# Side-chain replacements in a nanobody against a MarR family regulator

The target was a MarR family transcriptional regulator from Enterobacterales.

Target sequence: MIYCKRVYESVSPEDGYRVLVDRLWPRGIKKTDLQYREWNKEVAPSNELRKWFHQNTDQFSAFIERYYQELNNNPQSWVALIEKAQQGNLTLLYSAKDAEHNQAQVLKAFIEENIQSLDK

Starting nanobody, numbered sequentially along the chain: QVQLQESGGGLVQPGGSLRLSCAASGFIFSNYLMSWVRQAPGEGREWVSSIVGRSGAAFYAKSVKGRFTIARDNVKNTLYLLMDSLKSDDTAVYYCAKVSTDGGEVVYSWGQGTQVTVSS

Co-folded model of the target and the binder:
């Protein structure tokens, strides 16, 4: 299973492999206090895309499309995450306040689509 | 040539339901992010919902989440929007959109739109 969880929520045994997918370290959390196995800055949206979306939050469809392109152009950043998701639970950690319209939710959808392509 | 034809709009009372359809042709439907976007009188276009090509991951604007359901049938090349618990604020022309990229820019291909009117 692939989960998305805010970095401020409690850790659960069901989280499995915990990966931070923010490019910037979350505000208000010491690095020693966050439980994570990996900080994958390369899989996060580019600084340009992050800044653009911050000013264009009503354009989530365009954000999905732009981020998919960045992911397709950088398979090195996410191929190992597919392997983790196939081996057990994978939790994508993020700091954004909007739990539904953020990069972790889009990355989850992207990974799931790539797993389904492998299955068929 | 991309063709998108919306249907299923109409006049309903508050609390009512409608199902919108969008017949797609001229492209490989399953390869593309599809979206519903609406435009109320005197307003700009407002994103409503998006669905990714194969996995069926869906995203909703906060104003419609819990009331609307986006779906796609990749065999019939048809996009759907199931609208429940309709409110007067949902009155708008609803457009089906194919979302793609050309030269690094997000490009929308639009249908003609279908009118939804919610009035007491």
């Amino acid at each position: 299973m692939i989960y998305c969880k805010r970095v401020y929520e409690s850790v659960s045994p069901e989280d499995g492999y915990r990966v931070l997918v923010d490019r910037l370290w979350p505000r208000g959390i010491k690095k020693t206090d966050l439980q994570y196995r990996e900080w994958n800055k390369e899989v996060a949206p580019s600084n340009e895309l992050r800044k653009w979306f911050h000013q264009n939050t009503d354009q989530f469809s365009a954000f999905i499309e732009r981020y998919y392109q960045e992911l397709n152009n950088n398979p090195q950043s996410w191929v190992a995450l597919i392997e983790k998701a196939q081996q057990g639970n994978l939790t994508l950690l993020y700091s954004a306040k909007d739990a539904e319209h953020n990069q972790a939710q889009v990355l989850k959808a992207f990974i799931e689509e790539n797993i389904q392509s492998l299955d068929k | 040539q991309v063709q998108l034809q919306e249907s299923g709009g109409g006049l309903v009372q508050p609390g009512g339901s409608l199902r919108l359809s969008c017949a797609a042709s001229g492209f490989i439907f399953s390869n593309y992010l599809m979206s519903w976007v609406r435009q109320a009188p005197g307003e700009g276009r407002e994103w409503v919902s998006s669905i990714v090509g194969r996995s069926g991951a869906a995203f909703y604007a906060k104003s419609v989440k819990g009331r609307f359901t986006i779906a796609r049938d990749n065999v019939k090349n048809t996009l759907y929007l199931l609208m429940d618990s309709l409110k007067s604020d949902d009155t708008a022309v609803y457009y089906c959109a194919k979302v793609s990229t050309d030269g690094g820019e997000v490009v929308y291909s639009w249908g003609q739109g279908t009118q939804v009117t919610v009035s007491s």

All structures and binding outcomes were predicted by computation, and none was measured.

## Design 1: Ser50→Asn/Val52→Asn

In the binder's CDR2, Ser50 hydrogen-bonded to target Ser61, and Val52 lay against target Glu113. The double asparagine variant was built from the starting nanobody and was predicted to be much the weaker binder. It could not be placed reliably on the target, and neither replacement could be blamed individually.

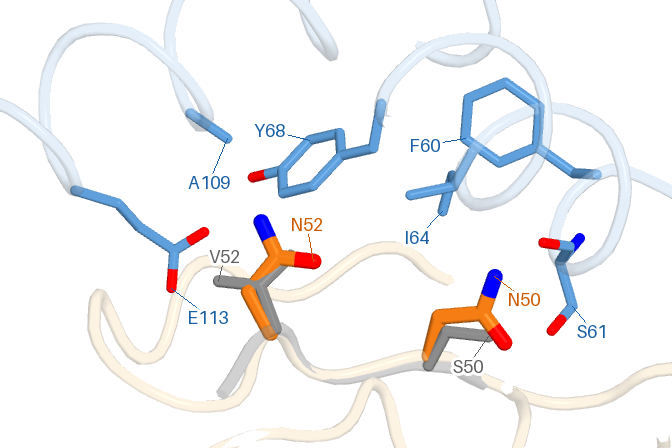
Ser50→Asn/Val52→Asn overlaid on the earlier pose near target Ser61, Ile64 and Glu113, with old side chains gray, new ones orange and target residues blue. Each close-up shows one of several predicted models, with close polar atoms joined by dashes; the text counts only contacts that most of the models share.

## Design 2: Val99→Asn

Val99 in CDR3 packed against target Glu65. Predicted binding by the Val99→Asn variant trailed far behind that of the running best, still the starting nanobody. No dependable pose emerged. A polar amide may have been a poor substitute for valine against the aliphatic part of the glutamate.

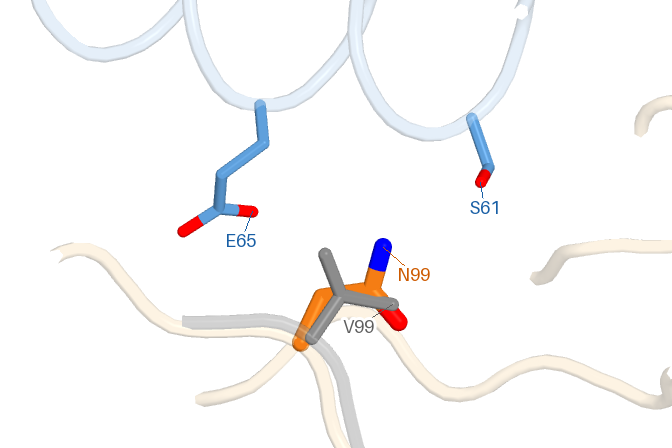
Val99→Asn beside target Ser61 and Glu65.

## Design 3: Gly104→Asp

Gly104 in CDR3 had no persistent contact with the target. When it was replaced with aspartate, predicted binding went up, and the variant became the running best.

Asp104 only grazed target Arg66. Nearby, the backbone of binder Gly103 gained a hydrogen bond to target Gln69, while binder Thr101 exchanged its hydrogen bond to target Glu65 for packing. The benefit may have come from a less flexible loop, perhaps helped by attraction to the arginine.

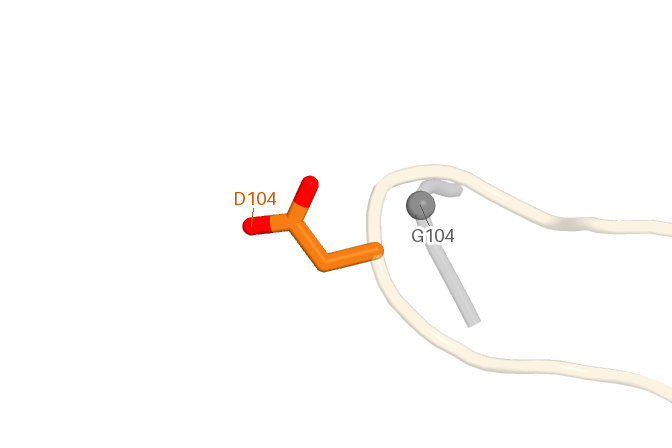
Gly104→Asp, with no target residue near enough to be drawn.

## Design 4: Phe59→Gln/Tyr108→Met

Phe59 in CDR2 nestled among target Phe60, Ile64, Gln105 and Ala109, whereas Tyr108 in CDR3 merely brushed target Ser61 and Ala62. Built from the running best, the double variant was modelled as a far weaker binder. Its placement was uncertain. Removing an aromatic ring from a largely nonpolar patch was a plausible cause, although this design did not separate the two replacements.

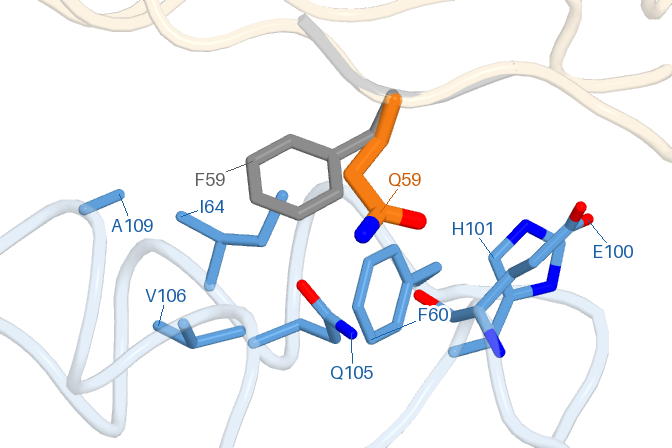
Phe59→Gln overlaid on the earlier pose, among target Phe60, Ile64, Gln105 and Ala109.

## Design 5: Thr101→Ser/Val106→Ile

In CDR3, Thr101 rested on target Glu65 and Gln69, and Val106 on target Ala62 and Arg66. Computed binding by the double variant fell short of that of the running best.

Ser101 hydrogen-bonded to both of the threonine's partners, and Ile106 additionally reached target Glu65, but binder Lys65 stopped packing against target Glu100. The new hydrogen bonds may have offered little over bonds to water, though the loss could not be assigned to either replacement.

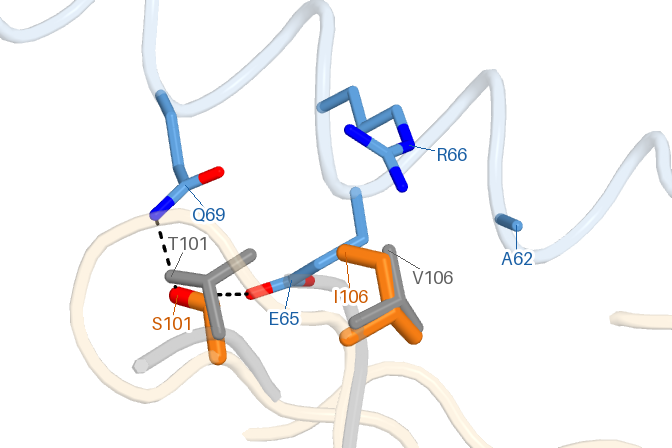
Thr101→Ser/Val106→Ile with target Ala62, Glu65, Arg66 and Gln69.

## Design 6: Phe59→Leu

The ring of binder Phe59 contacted target Phe60, Ile64, Gln105 and Ala109. With leucine in its place, predicted binding dropped steeply. The variant had no well-defined pose. Hydrophobicity alone appeared insufficient, possibly because a smaller, branched side chain could not cover the same surface as a flat ring.

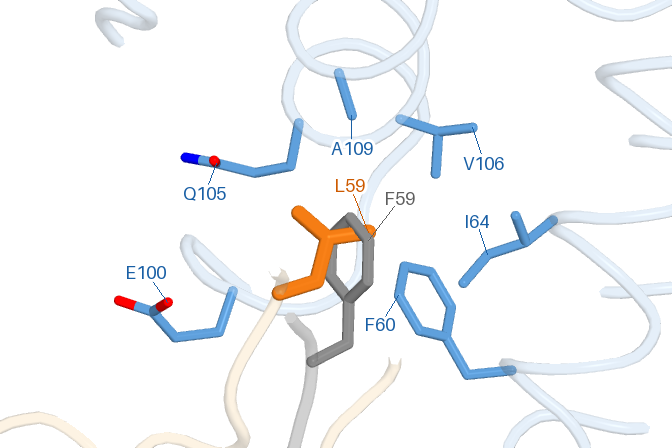
Phe59→Leu among target Phe60, Ile64, Gln105 and Ala109.

## Design 7: Val99→His

Binder Val99 sat against target Glu65. The histidine variant, made from the running best, was predicted to be by far the weaker of the two. His99 touched target Ser61 as well as Glu65, and binder Trp47 also met that serine, but binder Ser35 lost its hydrogen bond to it. Together with the asparagine result, this suggested a site suited to a compact, nonpolar residue.

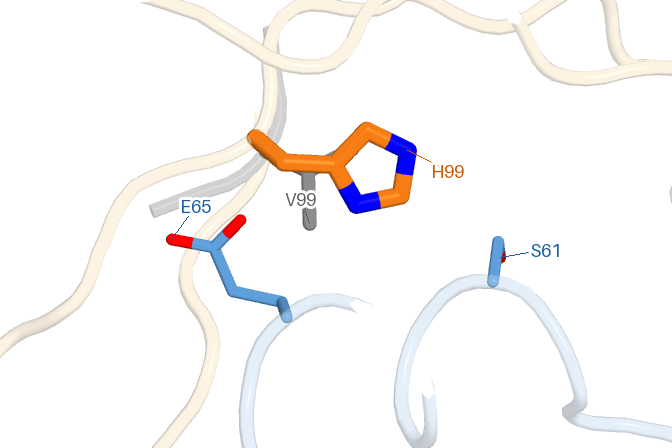
Val99→His beside target Ser61 and Glu65.

## Design 8: Phe59→Tyr

This replacement added a hydroxyl to binder Phe59, which lay between target Phe60 and Ile64 on one side and Gln105 and Ala109 on the other. Modelled binding lagged far behind that of the running best. No trustworthy pose was obtained. The patch may have lacked either room or a hydrogen-bonding partner for the hydroxyl.

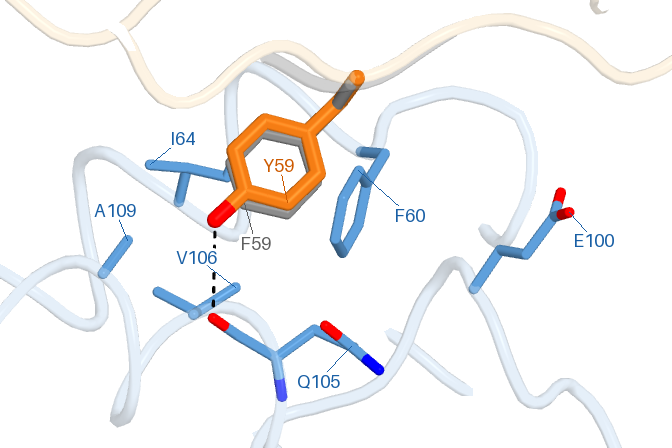
Phe59→Tyr among target Phe60, Ile64, Gln105 and Val106.

## Design 9: Arg54→Gly

Arg54 in CDR2 made a backbone hydrogen bond to target Glu113. When its side chain was removed, predicted binding went down. Gly54 preserved the bond, but binder Val52 no longer packed against the glutamate. Glycine probably loosened the loop that held the valine in position.

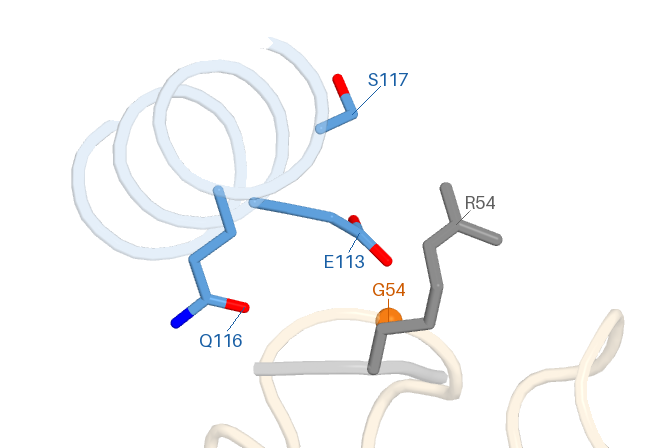
Arg54→Gly near target Glu113, Gln116 and Ser117.

## Design 10: Gly53→Asn

Gly53 in CDR2 also bonded to target Glu113 through its backbone. The Gly53→Asn variant was built from the running best, design 3. It was the stronger predicted binder and was carried forward.

Asn53 kept the backbone bond and added no contact of its own, while target Ser61 changed hydrogen-bonding partner from binder Ser35 to binder Tyr108. These contacts did not clearly explain the gain, although replacing glycine may have steadied the loop.

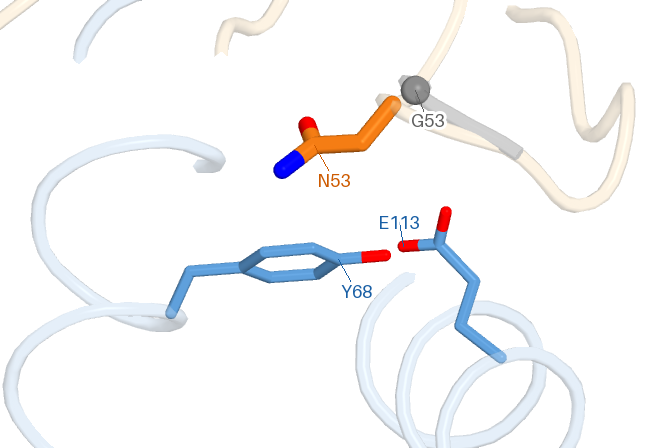
Gly53→Asn near target Tyr68 and Glu113.

## Design 11: Asn53→Arg/Gly103→Leu

Binder Asn53 held the backbone bond to target Glu113, and Gly103 in CDR3 made only marginal contact with target Gln69. Predicted binding by the double variant surpassed that of the running best, and both replacements were retained.

Arg53 added a salt bridge to target Glu113, whereas Leu103 found no lasting partner. Binder Ser35 and Ser50 took over from Tyr108 in bonding to target Ser61. Binder Leu33 shifted from that serine to target Glu65, against which binder Thr101 stopped packing. Charge pairing was a likely contributor, but this design could not distinguish it from an indirect effect of Leu103.

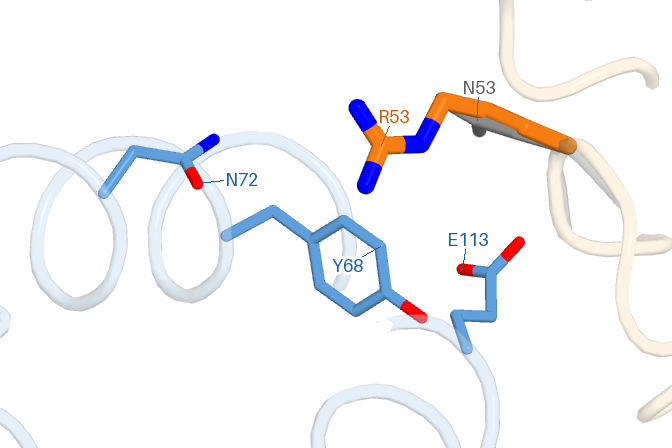
Asn53→Arg near target Tyr68, Asn72 and Glu113.

## Design 12: Leu33→Asp

Leu33 in CDR1 leaned on target Ile64 and Glu65. Once aspartate was introduced, computed binding fell far below that of the new running best. The complex could not be modelled with confidence. The replacement presumably removed nonpolar cover from the isoleucine and brought a negative charge close to the glutamate.

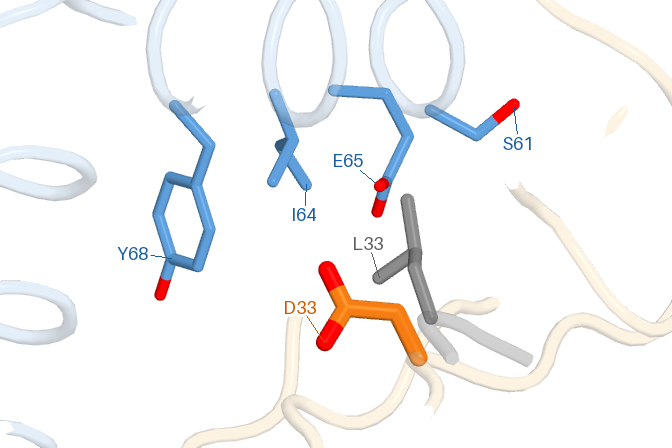
Leu33→Asp with target Ser61, Ile64, Glu65 and Tyr68.

## Design 13: Val52→Met/Arg54→Tyr

Both CDR2 residues engaged target Glu113, Val52 by packing and Arg54 through its backbone. Derived from the running best, the double variant was expected to be a much weaker binder.

Met52 lay against target Ile64 and Tyr68 instead, while Tyr54 kept the backbone bond and packed against the glutamate. Binder Leu33 lost contact with target Glu65, and binder Ser35 and Ser50 lost their bonds to target Ser61. The new side chains may have displaced the neighbouring interface, but their separate effects were unresolved.

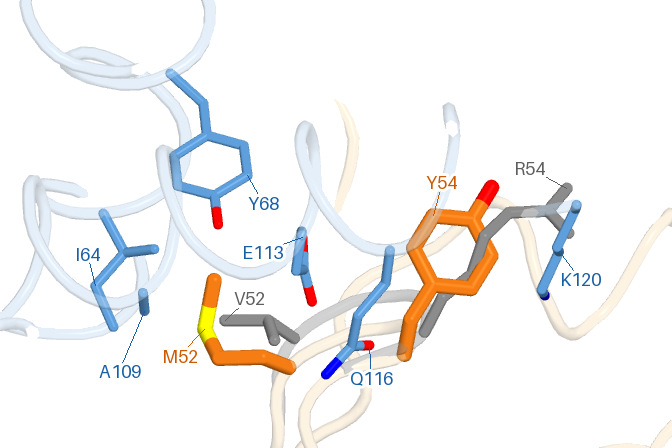
Val52→Met/Arg54→Tyr near target Ile64, Tyr68, Glu113 and Gln116.

## Design 14: Leu33→Val

Binder Leu33 spanned target Ile64 and Glu65. Modelled binding by the valine variant trailed that of the running best by a wide margin.

Val33 reached only the isoleucine. Binder Val99 moved from target Glu65 to Ser61 and Ala62, binder Thr101 met target Arg66, and the bonds from binder Ser35 and Ser50 to target Ser61 disappeared. Alongside the aspartate result, this implied that the position needed leucine's reach as well as its nonpolar character.

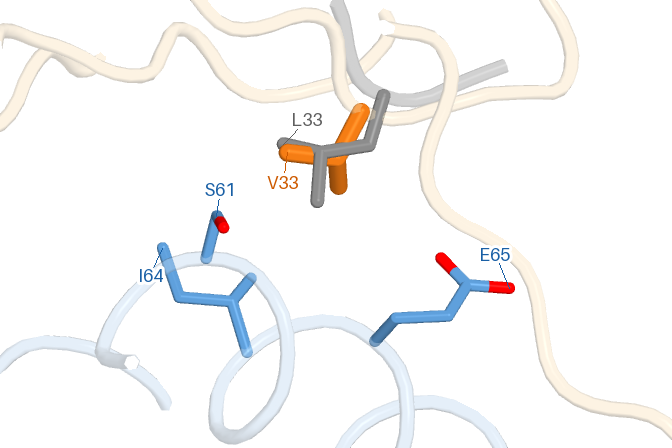
Leu33→Val with target Ser61, Ile64 and Glu65.

## Design 15: Arg53→Lys/Phe59→Leu

Binder Arg53 formed a salt bridge and a backbone bond with target Glu113, and binder Phe59 now contacted target Phe60, Ile64, Gln105 and Val106. When both were replaced, predicted binding declined sharply. No convincing pose was found. Phe59→Leu had been very damaging alone and probably contributed again, leaving the role of lysine unclear.

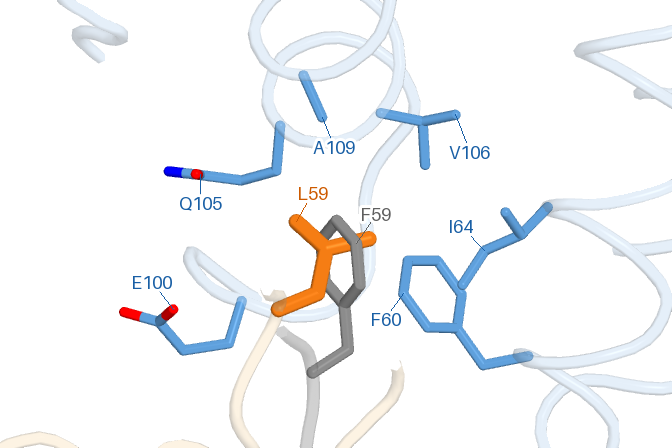
Phe59→Leu among target Phe60, Ile64, Gln105 and Val106.

## Design 16: Arg53→Lys

Here lysine alone replaced binder Arg53, the salt-bridge partner of target Glu113. The variant was built from the running best and was predicted to bind far more weakly. Lys53 retained the backbone bond but not the salt bridge. Positive charge alone seemed inadequate, perhaps because the pairing required arginine's longer reach and forked guanidinium group.

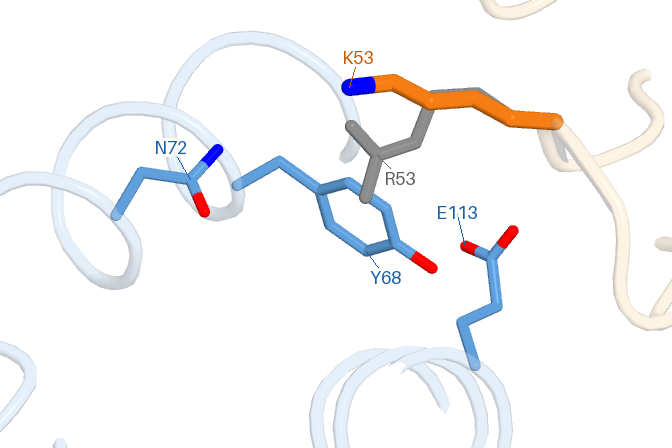
Arg53→Lys near target Tyr68, Asn72 and Glu113.

## Final design: Gly53→Arg/Gly103→Leu/Gly104→Asp

Design 11 was the best overall. Its interface was modelled with confidence, and its predicted binding was far stronger than that of the starting nanobody.

Final sequence: QVQLQESGGGLVQPGGSLRLSCAASGFIFSNYLMSWVRQAPGEGREWVSSIVRRSGAAFYAKSVKGRFTIARDNVKNTLYLLMDSLKSDDTAVYYCAKVSTDLDEVVYSWGQGTQVTVSS

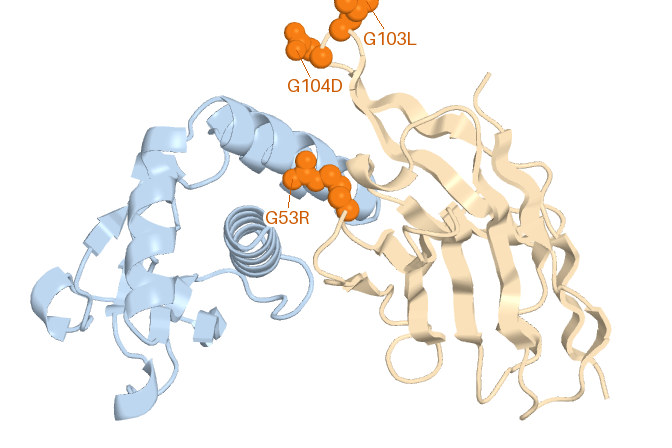
The whole final complex, with the target pale blue, the binder pale orange and the side chains that differ from the start as orange spheres.

## What the predictions favored

The predictions favored closely fitted nonpolar side chains against target Phe60, Ile64 and Glu65. Binder position 59 preferred phenylalanine to leucine or tyrosine, position 33 preferred leucine to valine or aspartate, and position 99 preferred valine to asparagine or histidine.

At target Glu113, they favored arginine at binder position 53, supported by CDR2 backbone hydrogen bonds and by packing from binder Val52. In CDR3, aspartate was preferred to glycine at position 104, while Leu103 was never tested alone.

In the final model, binder Ser35 and Ser50 bonded to target Ser61. Framework residues also took part, although they were never varied: binder Trp47 packed against target Phe60 and His101, and binder Lys62 and Lys65 paired with target Asp98 and Glu100, respectively.

The predictions argued against glycine at binder position 54, against added polarity at the nonpolar sites, and against assuming that similar side chains were interchangeable at positions 33, 53 and 59. New local contacts were also a poor guide when they came at the expense of existing ones.